# A nanobody against the edge of GldH

The surface covered by this nanobody lies mostly on β-strands of GldH, a gliding motility lipoprotein from Bacteroidales. It combines a hydrophobic patch with a strand whose backbone is open to hydrogen bonding. Every structure and outcome here was computed, and none was measured.

The target sequence: MKIRSKVLLLFFFGGLMCSCAKNNYEPSVQWFKFNCRNTQKSFNIDFSLRVSATYKDETLPVMLEILSPSGIRYRDTLKIPVRQQGGDGLTTVVRSGVWRDILWHYRKNVSFPLTGRWLFTIYYLEPGTKEGKIKEFKLKVQ

The starting nanobody: QVQLVESGGGLVQVGGSLRLSCVVSGSDIRDSSIGWYRQAPGKRREMVADINPYGDTKYAGSVKGRFTISRDNAKKTSYLQMNNVKPEDTGVYYCRLLDFLVYWGQGTQVTVSS

Backbone model:
């Protein structure tokens, strides 16, 4: 039997991973890549999103995971302000009809200690109650 | 939300002293290195002093014996004591926190006048 490991693994993955519909079909995970070319350059890390005006909570709870080029993982539980503009100047909230447009400054004036690819992954902590109320979620490193 | 706020900068006469403070919010600094960097006009930002979590210090050769870095973890604060200042000490002084990312403050101006 000349089954190559890739073909056999694909078959077993297909069979074993059929219950993985949760991973690929859940809207609870978004990710963003950033390629750092200069460890001395400073950046801001900002979130932008659109939230339904009917969203009742003051914050949107998410978990941020950052994977460094060397494979080190950082996790931070965030409560993104989505209802009122904060007094600290870090949050802009603009009402647009049935939507609120949010700009949130997560980190200002940071640099990345390694060159290479940085992967940012967002997990919504309450995904079932947020479906259809959160749109256009973006993370920018600028 | 990690923020670094420097204070204590200003005008100081040659041979004088100045004390800079860096207050960190949004992070427990006990396991982080804190550093002071400076930038003169037209120059790259350069290390001045560093203090690791264990209290070990490191200084640029140009400031050794004149400057002292310290930290107070309970107050989440680092201090840079600048003694016997010289004209070449003029610049913007930045606090730096080395954690998973490198965090910078906005800087405080130090101007040494003759």
């Amino acid at each position: 039997m000349k089954i190559r490991s890739k073909v056999l693994l694909l078959f077993f993955f297909g069979g074993l991973m059929c219950s993985c519909a949760k991973n690929n079909y859940e809207p609870s995970v978004q990710w963003f890549k950033f390629n750092c070319r200069n460890t001395q350059k400073s950046f801001n890390i900002d979130f932008s999103l659109r939230v339904s005006a009917t969203y009742k909570d003051e914050t949107l709870p998410v978990m941020l995971e950052i994977l460094s080029p060397s494979g080190i993982r950082y996790r931070d539980t965030l409560k993104i302000p989505v209802r009122q503009q904060g007094g600290d100047g870090l949050t802009t909230v603009v009402r647009s009809g049935v939507w609120r447009d949010i700009l949130w400054h997560y980190r200002k004036n940071v640099s990345f200690p390694l060159t290479g690819r940085w992967l940012f992954t967002i997990y919504y902590l309450e995904p079932g109650t947020k479906e259809g109320k959160i749109k256009e979620f973006k993370l920018k490193v600028q | 939300q990690v923020q670094l706020v420097e204070s204590g900068g200003g005008l100081v006469q040659v041979g004088g002293s100045l004390r800079l403070s860096c207050v960190v919010s949004g992070s427990d600094i006990r396991d982080s290195s804190i550093g002071w960097y400076r930038q003169a006009p037209g120059k790259r930002r350069e290390m001045v002093a560093d203090i690791n979590p264990y209290g070990d210090t490191k200084y640029a050769g140009s400031v050794k014996g004149r400057f002292t870095i310290s930290r107070d973890n309970a107050k989440k604060t680092s201090y840079l004591q600048m003694n016997n200042v010289k004209p070449e000490d003029t610049g913007v002084y930045y606090c730096r926190l080395l954690d998973f990312l490198v965090y910078w403050g906005q800087g405080t101006q130090v101007t040494v006048s003759s």

Residues are numbered sequentially along each chain, without an antibody numbering scheme.

The nanobody began with its third binding loop, CDR3, on this surface. Its Phe100 and Leu101 covered the hydrophobic patch around target Trp118, while Val102, Tyr103 and the framework residues Trp104 and Gly105 ran alongside the target from Arg107 to Pro113. The binder's Gln1 rested on target Leu90 and Tyr106. Each trial mutated the best design so far, the template, and was compared with it.

## Trial 1

We begin with Phe100 to Thr and Tyr103 to Arg, which together weakened the modelled interaction. In the template, Phe100 lay against target Ile66, Ser68, Ile72, Tyr74 and Trp118, while Tyr103 rested on target Arg107 and Val110 and hydrogen-bonded to that arginine. With both rings gone, the nanobody had no reliable placement, and either mutation could have been responsible.

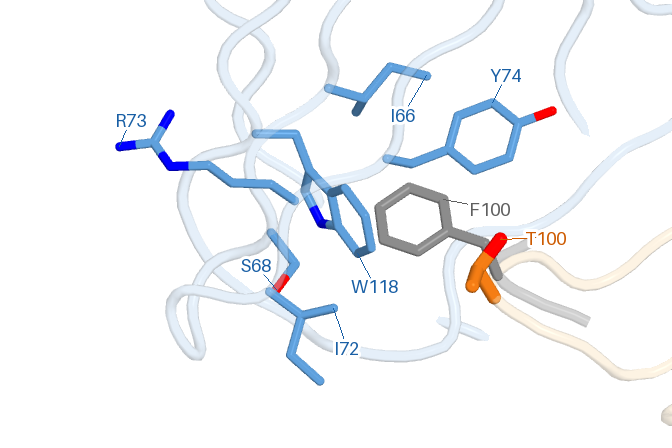
Phe100 to Thr, laid onto the earlier pose near target Ile66, Tyr74 and Trp118, with the old side chain gray, the new one orange and target residues blue. Only one of the repeated predictions is pictured each time, with dashes for its possible hydrogen bonds; the description keeps to bonds found in a majority of the models.

## Trial 2

Phe100 to Arg, paired with Val102 to Ile, gave a weaker modelled interaction. Val102 had touched target Ser111 and Pro113, and its backbone had hydrogen-bonded to that of Ser111. The variant's position was uncertain. A charged arginine seems a poor match for the oily patch under position 100, although the pair cannot separate that from the effect of isoleucine.

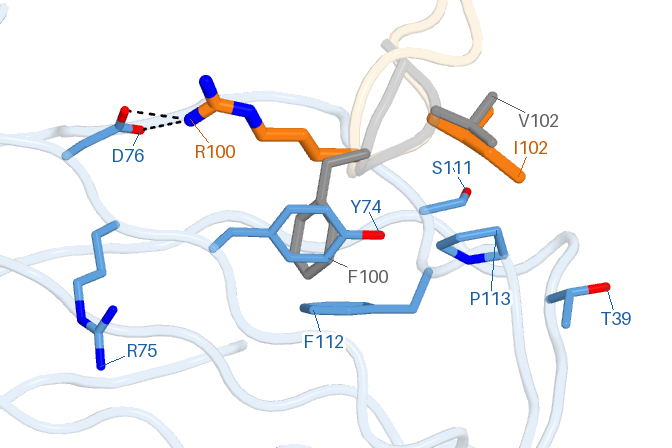
Phe100 to Arg and Val102 to Ile, with target Tyr74, Asp76, Ser111 and Pro113.

## Trial 3

With Tyr103 to Trp alone, the modelled interaction got weaker. Tryptophan is still aromatic, but it is larger and lacks the tyrosine hydroxyl. No dependable binding arrangement emerged, so we cannot see what became of the contacts with target Arg107 and Val110, and the cause remained open.

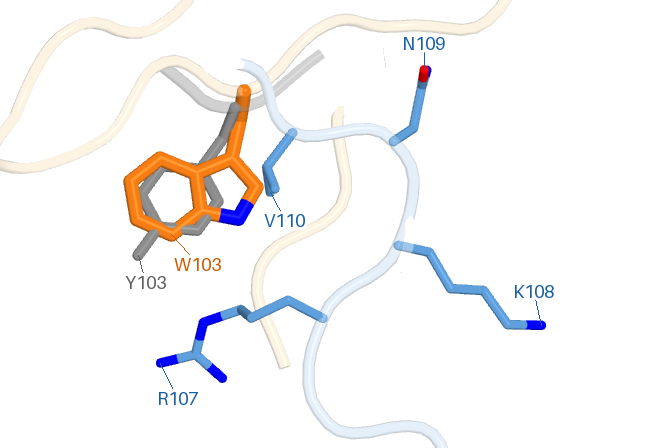
Tyr103 to Trp beside target Arg107, Asn109 and Val110.

## Trial 4

Phe100 to Ser weakened the modelled interaction. Here position 100 changed by itself, and that was enough to leave the nanobody without a settled place. A small, polar serine presumably could not cover target Ile66, Ile72, Tyr74 and Trp118 as the phenyl ring had.

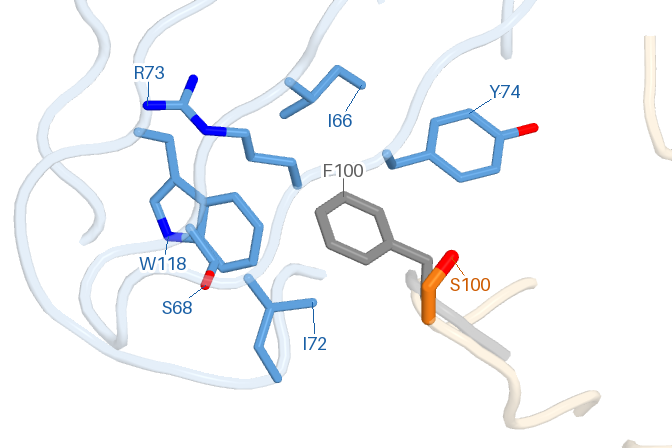
Phe100 to Ser, laid onto the earlier pose near target Ile66, Ile72, Tyr74 and Trp118.

## Trial 5

Next came Tyr103 to Arg, and the modelled interaction was weaker. The fit against the target became uncertain. An aromatic ring can lie against both an arginine and a valine, so its loss may have mattered here. The new positive charge could also have been repelled by target Arg107.

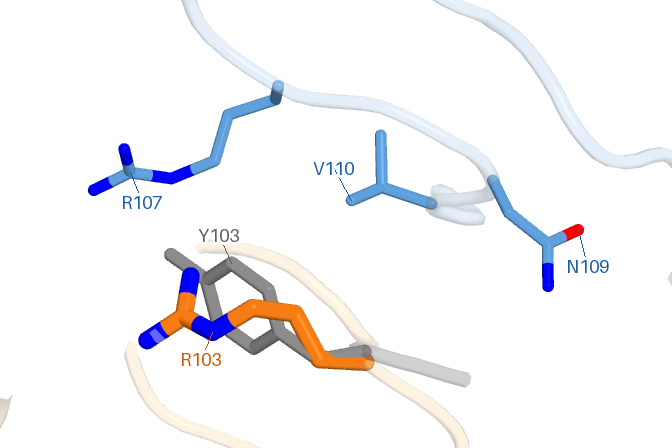
Tyr103 to Arg with target Arg107, Asn109 and Val110.

## Trial 6

Combining Phe100 to Thr with Val102 to Ile made the modelled interaction weaker. No trustworthy new contacts could be read. Like serine, threonine offers little surface to the patch around target Trp118, which may suffice as an explanation, but the added bulk beside target Pro113 could also have contributed.

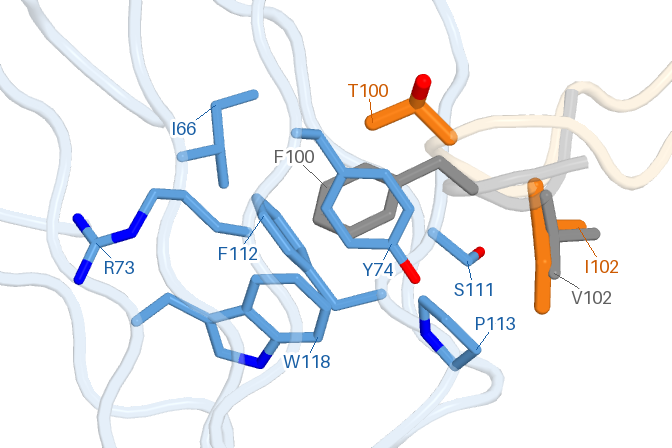
Val102 to Ile and Phe100 to Thr, with target Tyr74, Ser111, Pro113 and Trp118.

## Trial 7

The modelled interaction weakened with Phe100 to Tyr and Val102 to Leu. Both are conservative mutations, yet the nanobody could not be placed with confidence. Leucine lacks the β-branching that suits valine to an extended backbone, such as the one paired with target Ser111. Its own effect was not isolated.

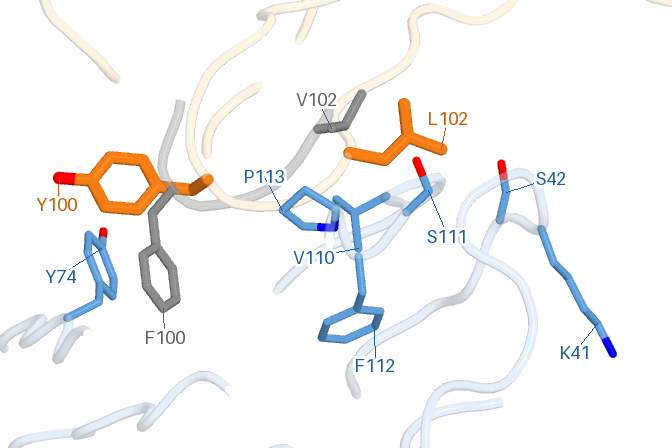
Phe100 to Tyr and Val102 to Leu, laid onto the earlier pose near target Tyr74, Ser111 and Pro113.

## Trial 8

Leu101 to Ile together with Val102 to Ile led to a weaker modelled interaction. Leu101 had nestled against target Phe112 and Trp118, and the variant found no clear docking position. Both side chains stayed hydrophobic, which suggests that shape mattered somewhere in this pair.

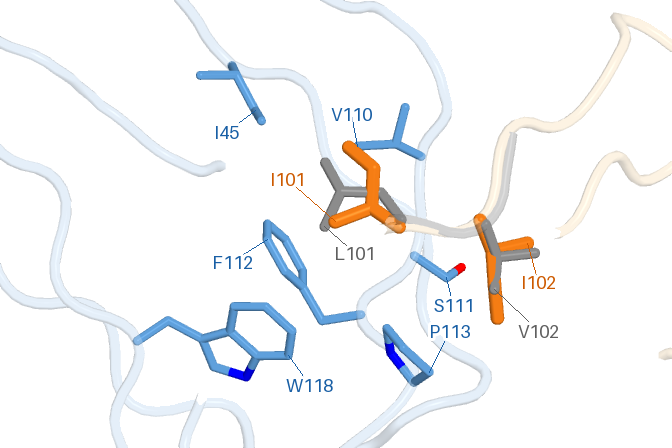
Leu101 to Ile and Val102 to Ile, with target Ile45, Phe112, Pro113 and Trp118.

## Trial 9

Phe100 to Tyr, on its own, weakened the modelled interaction. One added hydroxyl was enough to make the placement unreliable. The site among target Ile66, Tyr74 and Trp118 may have had neither room nor a hydrogen-bonding partner for it. Keeping an aromatic ring was evidently not sufficient.

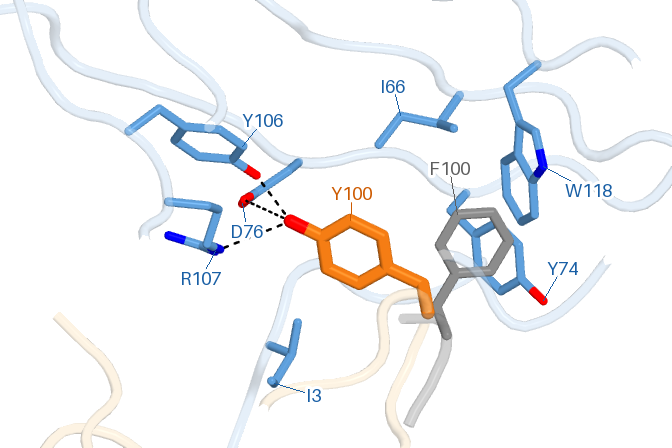
Phe100 to Tyr with target Ile66, Tyr74, Asp76 and Trp118.

## Trial 10

With Tyr54 to Lys and Tyr103 to Trp, the modelled interaction got far stronger, and this design became the template. Trp103 lay on target Arg107 and Val110 as tyrosine had, though without the hydrogen bond. Position 54, in CDR2, had no consistent contact with the target before or after.

Other contacts shifted. The binder's Gln1 left target Tyr106 and hydrogen-bonded to the backbone of Lys108, its Arg45 formed a hydrogen bond involving backbone with target Gln40, and its Leu98 settled on target Pro113. Binder Trp104 lost its backbone pairing with target Asn109, and Gly105 lost its hydrogen bond to the same residue.

Recall that Trp103 alone had weakened the modelled interaction in trial 3. Adding Lys54 therefore made the difference, but the contacts do not explain how. Lys54 was never tried alone, so we cannot say whether it needed the tryptophan.

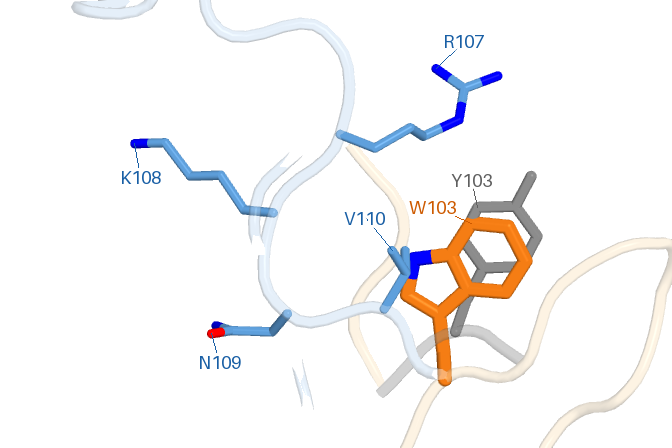
Tyr103 to Trp with target Arg107, Lys108, Asn109 and Val110.

## Trial 11

Phe100 to Met made the modelled interaction far weaker than the new template's. The nanobody no longer had a well-defined position. Methionine is hydrophobic and fairly large, but it is flexible, and it probably could not reproduce the flat, rigid surface that phenylalanine presented to target Tyr74 and Trp118.

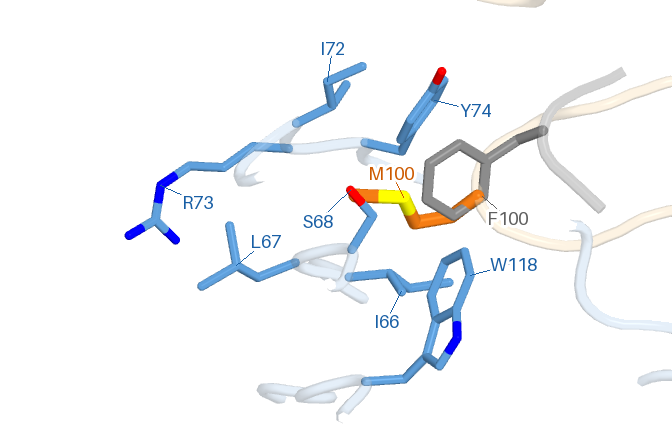
Phe100 to Met among target Ile66, Ile72, Tyr74 and Trp118.

## Trial 12

After Leu98 to Val, the modelled interaction was weaker. Leucine had reached target Pro113, whereas the shorter valine made no lasting contact. The hydrogen bonds from binder Gln1 to target Lys108 and from binder Arg45 to target Gln40 also disappeared. Leucine's reach may have helped hold the whole nanobody at that angle.

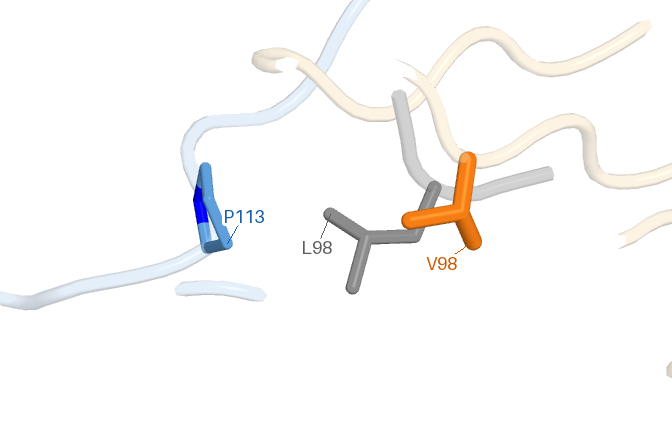
Leu98 to Val near target Pro113.

## Trial 13

Arg96 to Ile with Phe100 to Val produced a far weaker modelled interaction. The variant could not be reliably positioned. Arg96 had only grazed target Pro113, while Phe100 had covered the hydrophobic patch. Losing the ring is thus the likelier cause, though this trial did not separate the two.

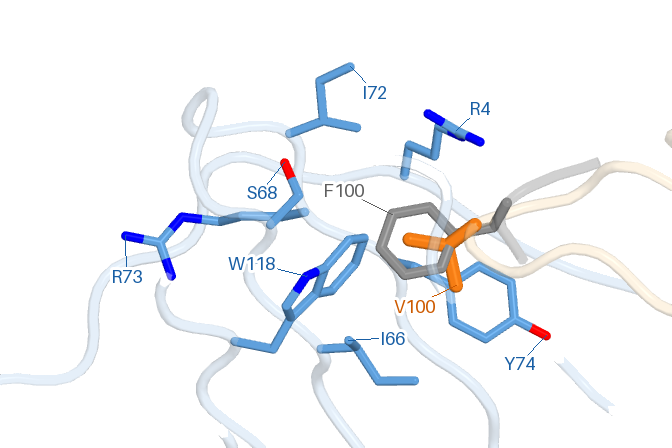
Phe100 to Val with target Ile66, Ile72, Tyr74 and Trp118.

## Trial 14

Val102 to Ile, now by itself, weakened the modelled interaction. Isoleucine kept the backbone pairing with target Ser111 and still touched Ser111 and Pro113. Further away, binder Trp104 and Gly105 regained their hydrogen bonds to target Asn109, while binder Gln1 and Arg45 lost theirs to target Lys108 and Gln40. The extra carbon may have nudged the nanobody into a less favorable seating.

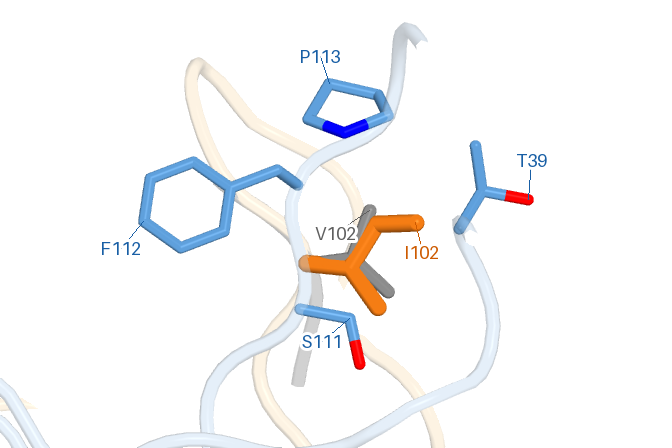
Val102 to Ile with target Thr39, Ser111, Phe112 and Pro113.

## Trial 15

The modelled interaction became far weaker with Trp103 to Glu. You might expect a salt bridge to target Arg107, but no convincing arrangement appeared. Since both charges had now fared poorly at position 103, the likely need was a broad aromatic face over target Arg107 and Val110.

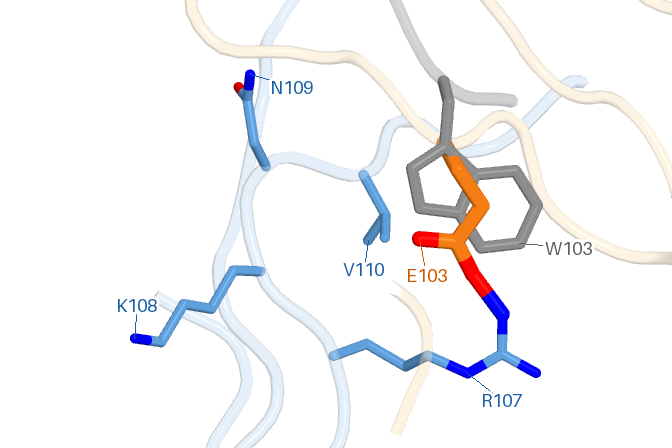
Trp103 to Glu beside target Arg107, Lys108 and Val110.

## Trial 16

Arg96 to Tyr gave a weaker modelled interaction. Arginine's light touch on target Pro113 was lost, and tyrosine found no steady partner. Binder Gln1 lost its hydrogen bond to target Lys108, while binder Trp104 and Gly105 recovered theirs to target Asn109. As in trial 14, restoring those bonds did not bring an overall gain, and Arg96 may have mattered indirectly.

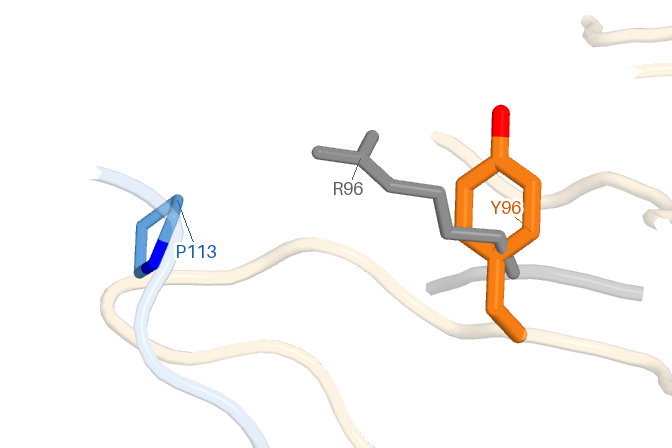
Arg96 to Tyr near target Pro113.

## Trial 17

Leu101 to Val left the modelled interaction far weaker. In this template, leucine touched target Val110, Phe112 and Trp118, and without it the placement became doubtful. Valine is shorter and, like the isoleucine in trial 8, branches next to the backbone. Leucine's more distant branch probably suited this recess better.

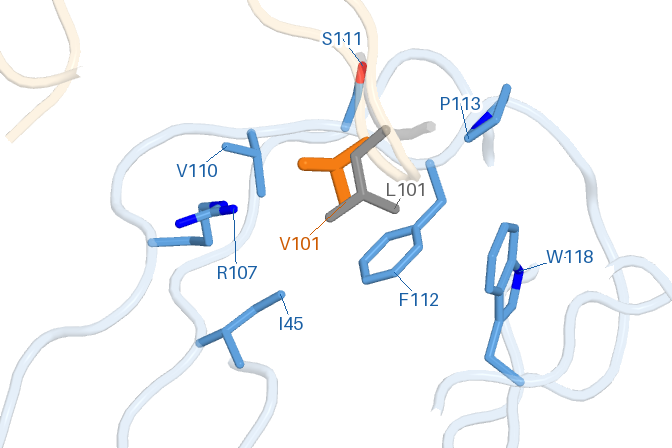
Leu101 to Val with target Ile45, Val110, Phe112 and Trp118.

## Trial 18

With Asp99 to Lys, the modelled interaction got stronger, and the mutation was carried into the template. Neither side chain made a persistent contact with the target, so direct contacts do not account for the gain. Reversing a charge next to Phe100 might have altered the loop's shape or its electrostatics, but that is conjecture.

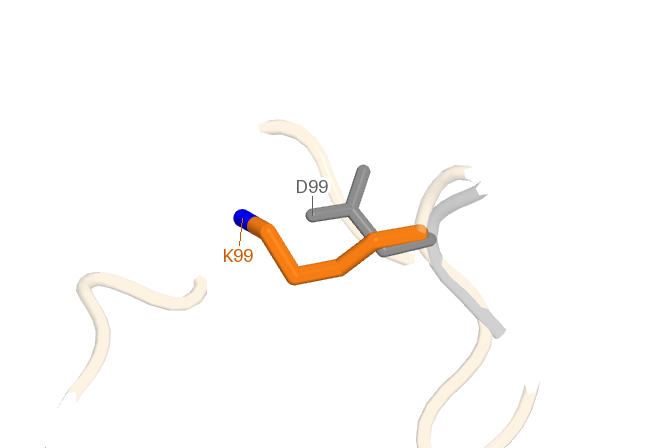
Asp99 to Lys, with no target residue close enough to be drawn.

## The resulting design

The best design overall carried Tyr54 to Lys, Asp99 to Lys and Tyr103 to Trp. Its modelled interaction was far stronger than the starting nanobody's, and its interface was predicted with moderate confidence.

The final sequence: QVQLVESGGGLVQVGGSLRLSCVVSGSDIRDSSIGWYRQAPGKRREMVADINPKGDTKYAGSVKGRFTISRDNAKKTSYLQMNNVKPEDTGVYYCRLLKFLVWWGQGTQVTVSS

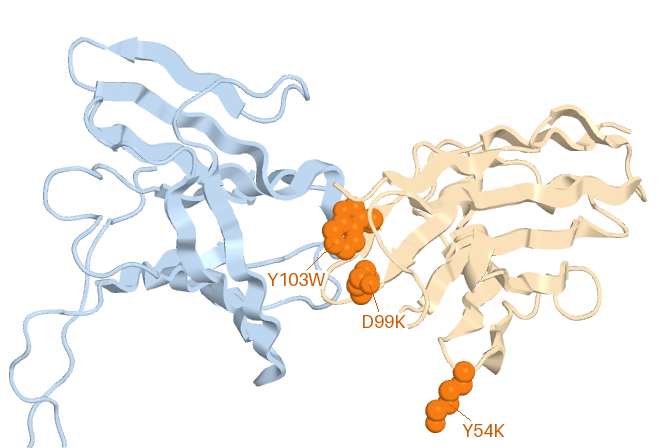
The final complex, with the target pale blue, the binder pale orange and the mutated side chains at 54, 99 and 103 as orange spheres.

## What this target wants

The predictions favor a hydrophobic CDR3 of quite specific shape. That means phenylalanine at binder position 100, against target Ile66, Ile72, Tyr74 and Trp118, and leucine at 101, against target Val110, Phe112 and Trp118. Position 102 favors a compact valine whose backbone pairs with target Ser111. Position 103 favors an aromatic ring over target Arg107 and Val110, with tryptophan succeeding only alongside Lys54.

Around this core, the final model placed binder Leu98 on target Pro113, with hydrogen bonds from binder Gln1 to the target's Tyr106 backbone, Arg45 to target Gln40, and Trp104 to target Ser111. The predictions also favor keeping Arg96, and lysines at 54 and 99, for reasons the contacts leave unexplained.

They argue against replacing Phe100 even with tyrosine or methionine, shortening the leucines at 98 or 101, enlarging Val102, or putting either charge at 103.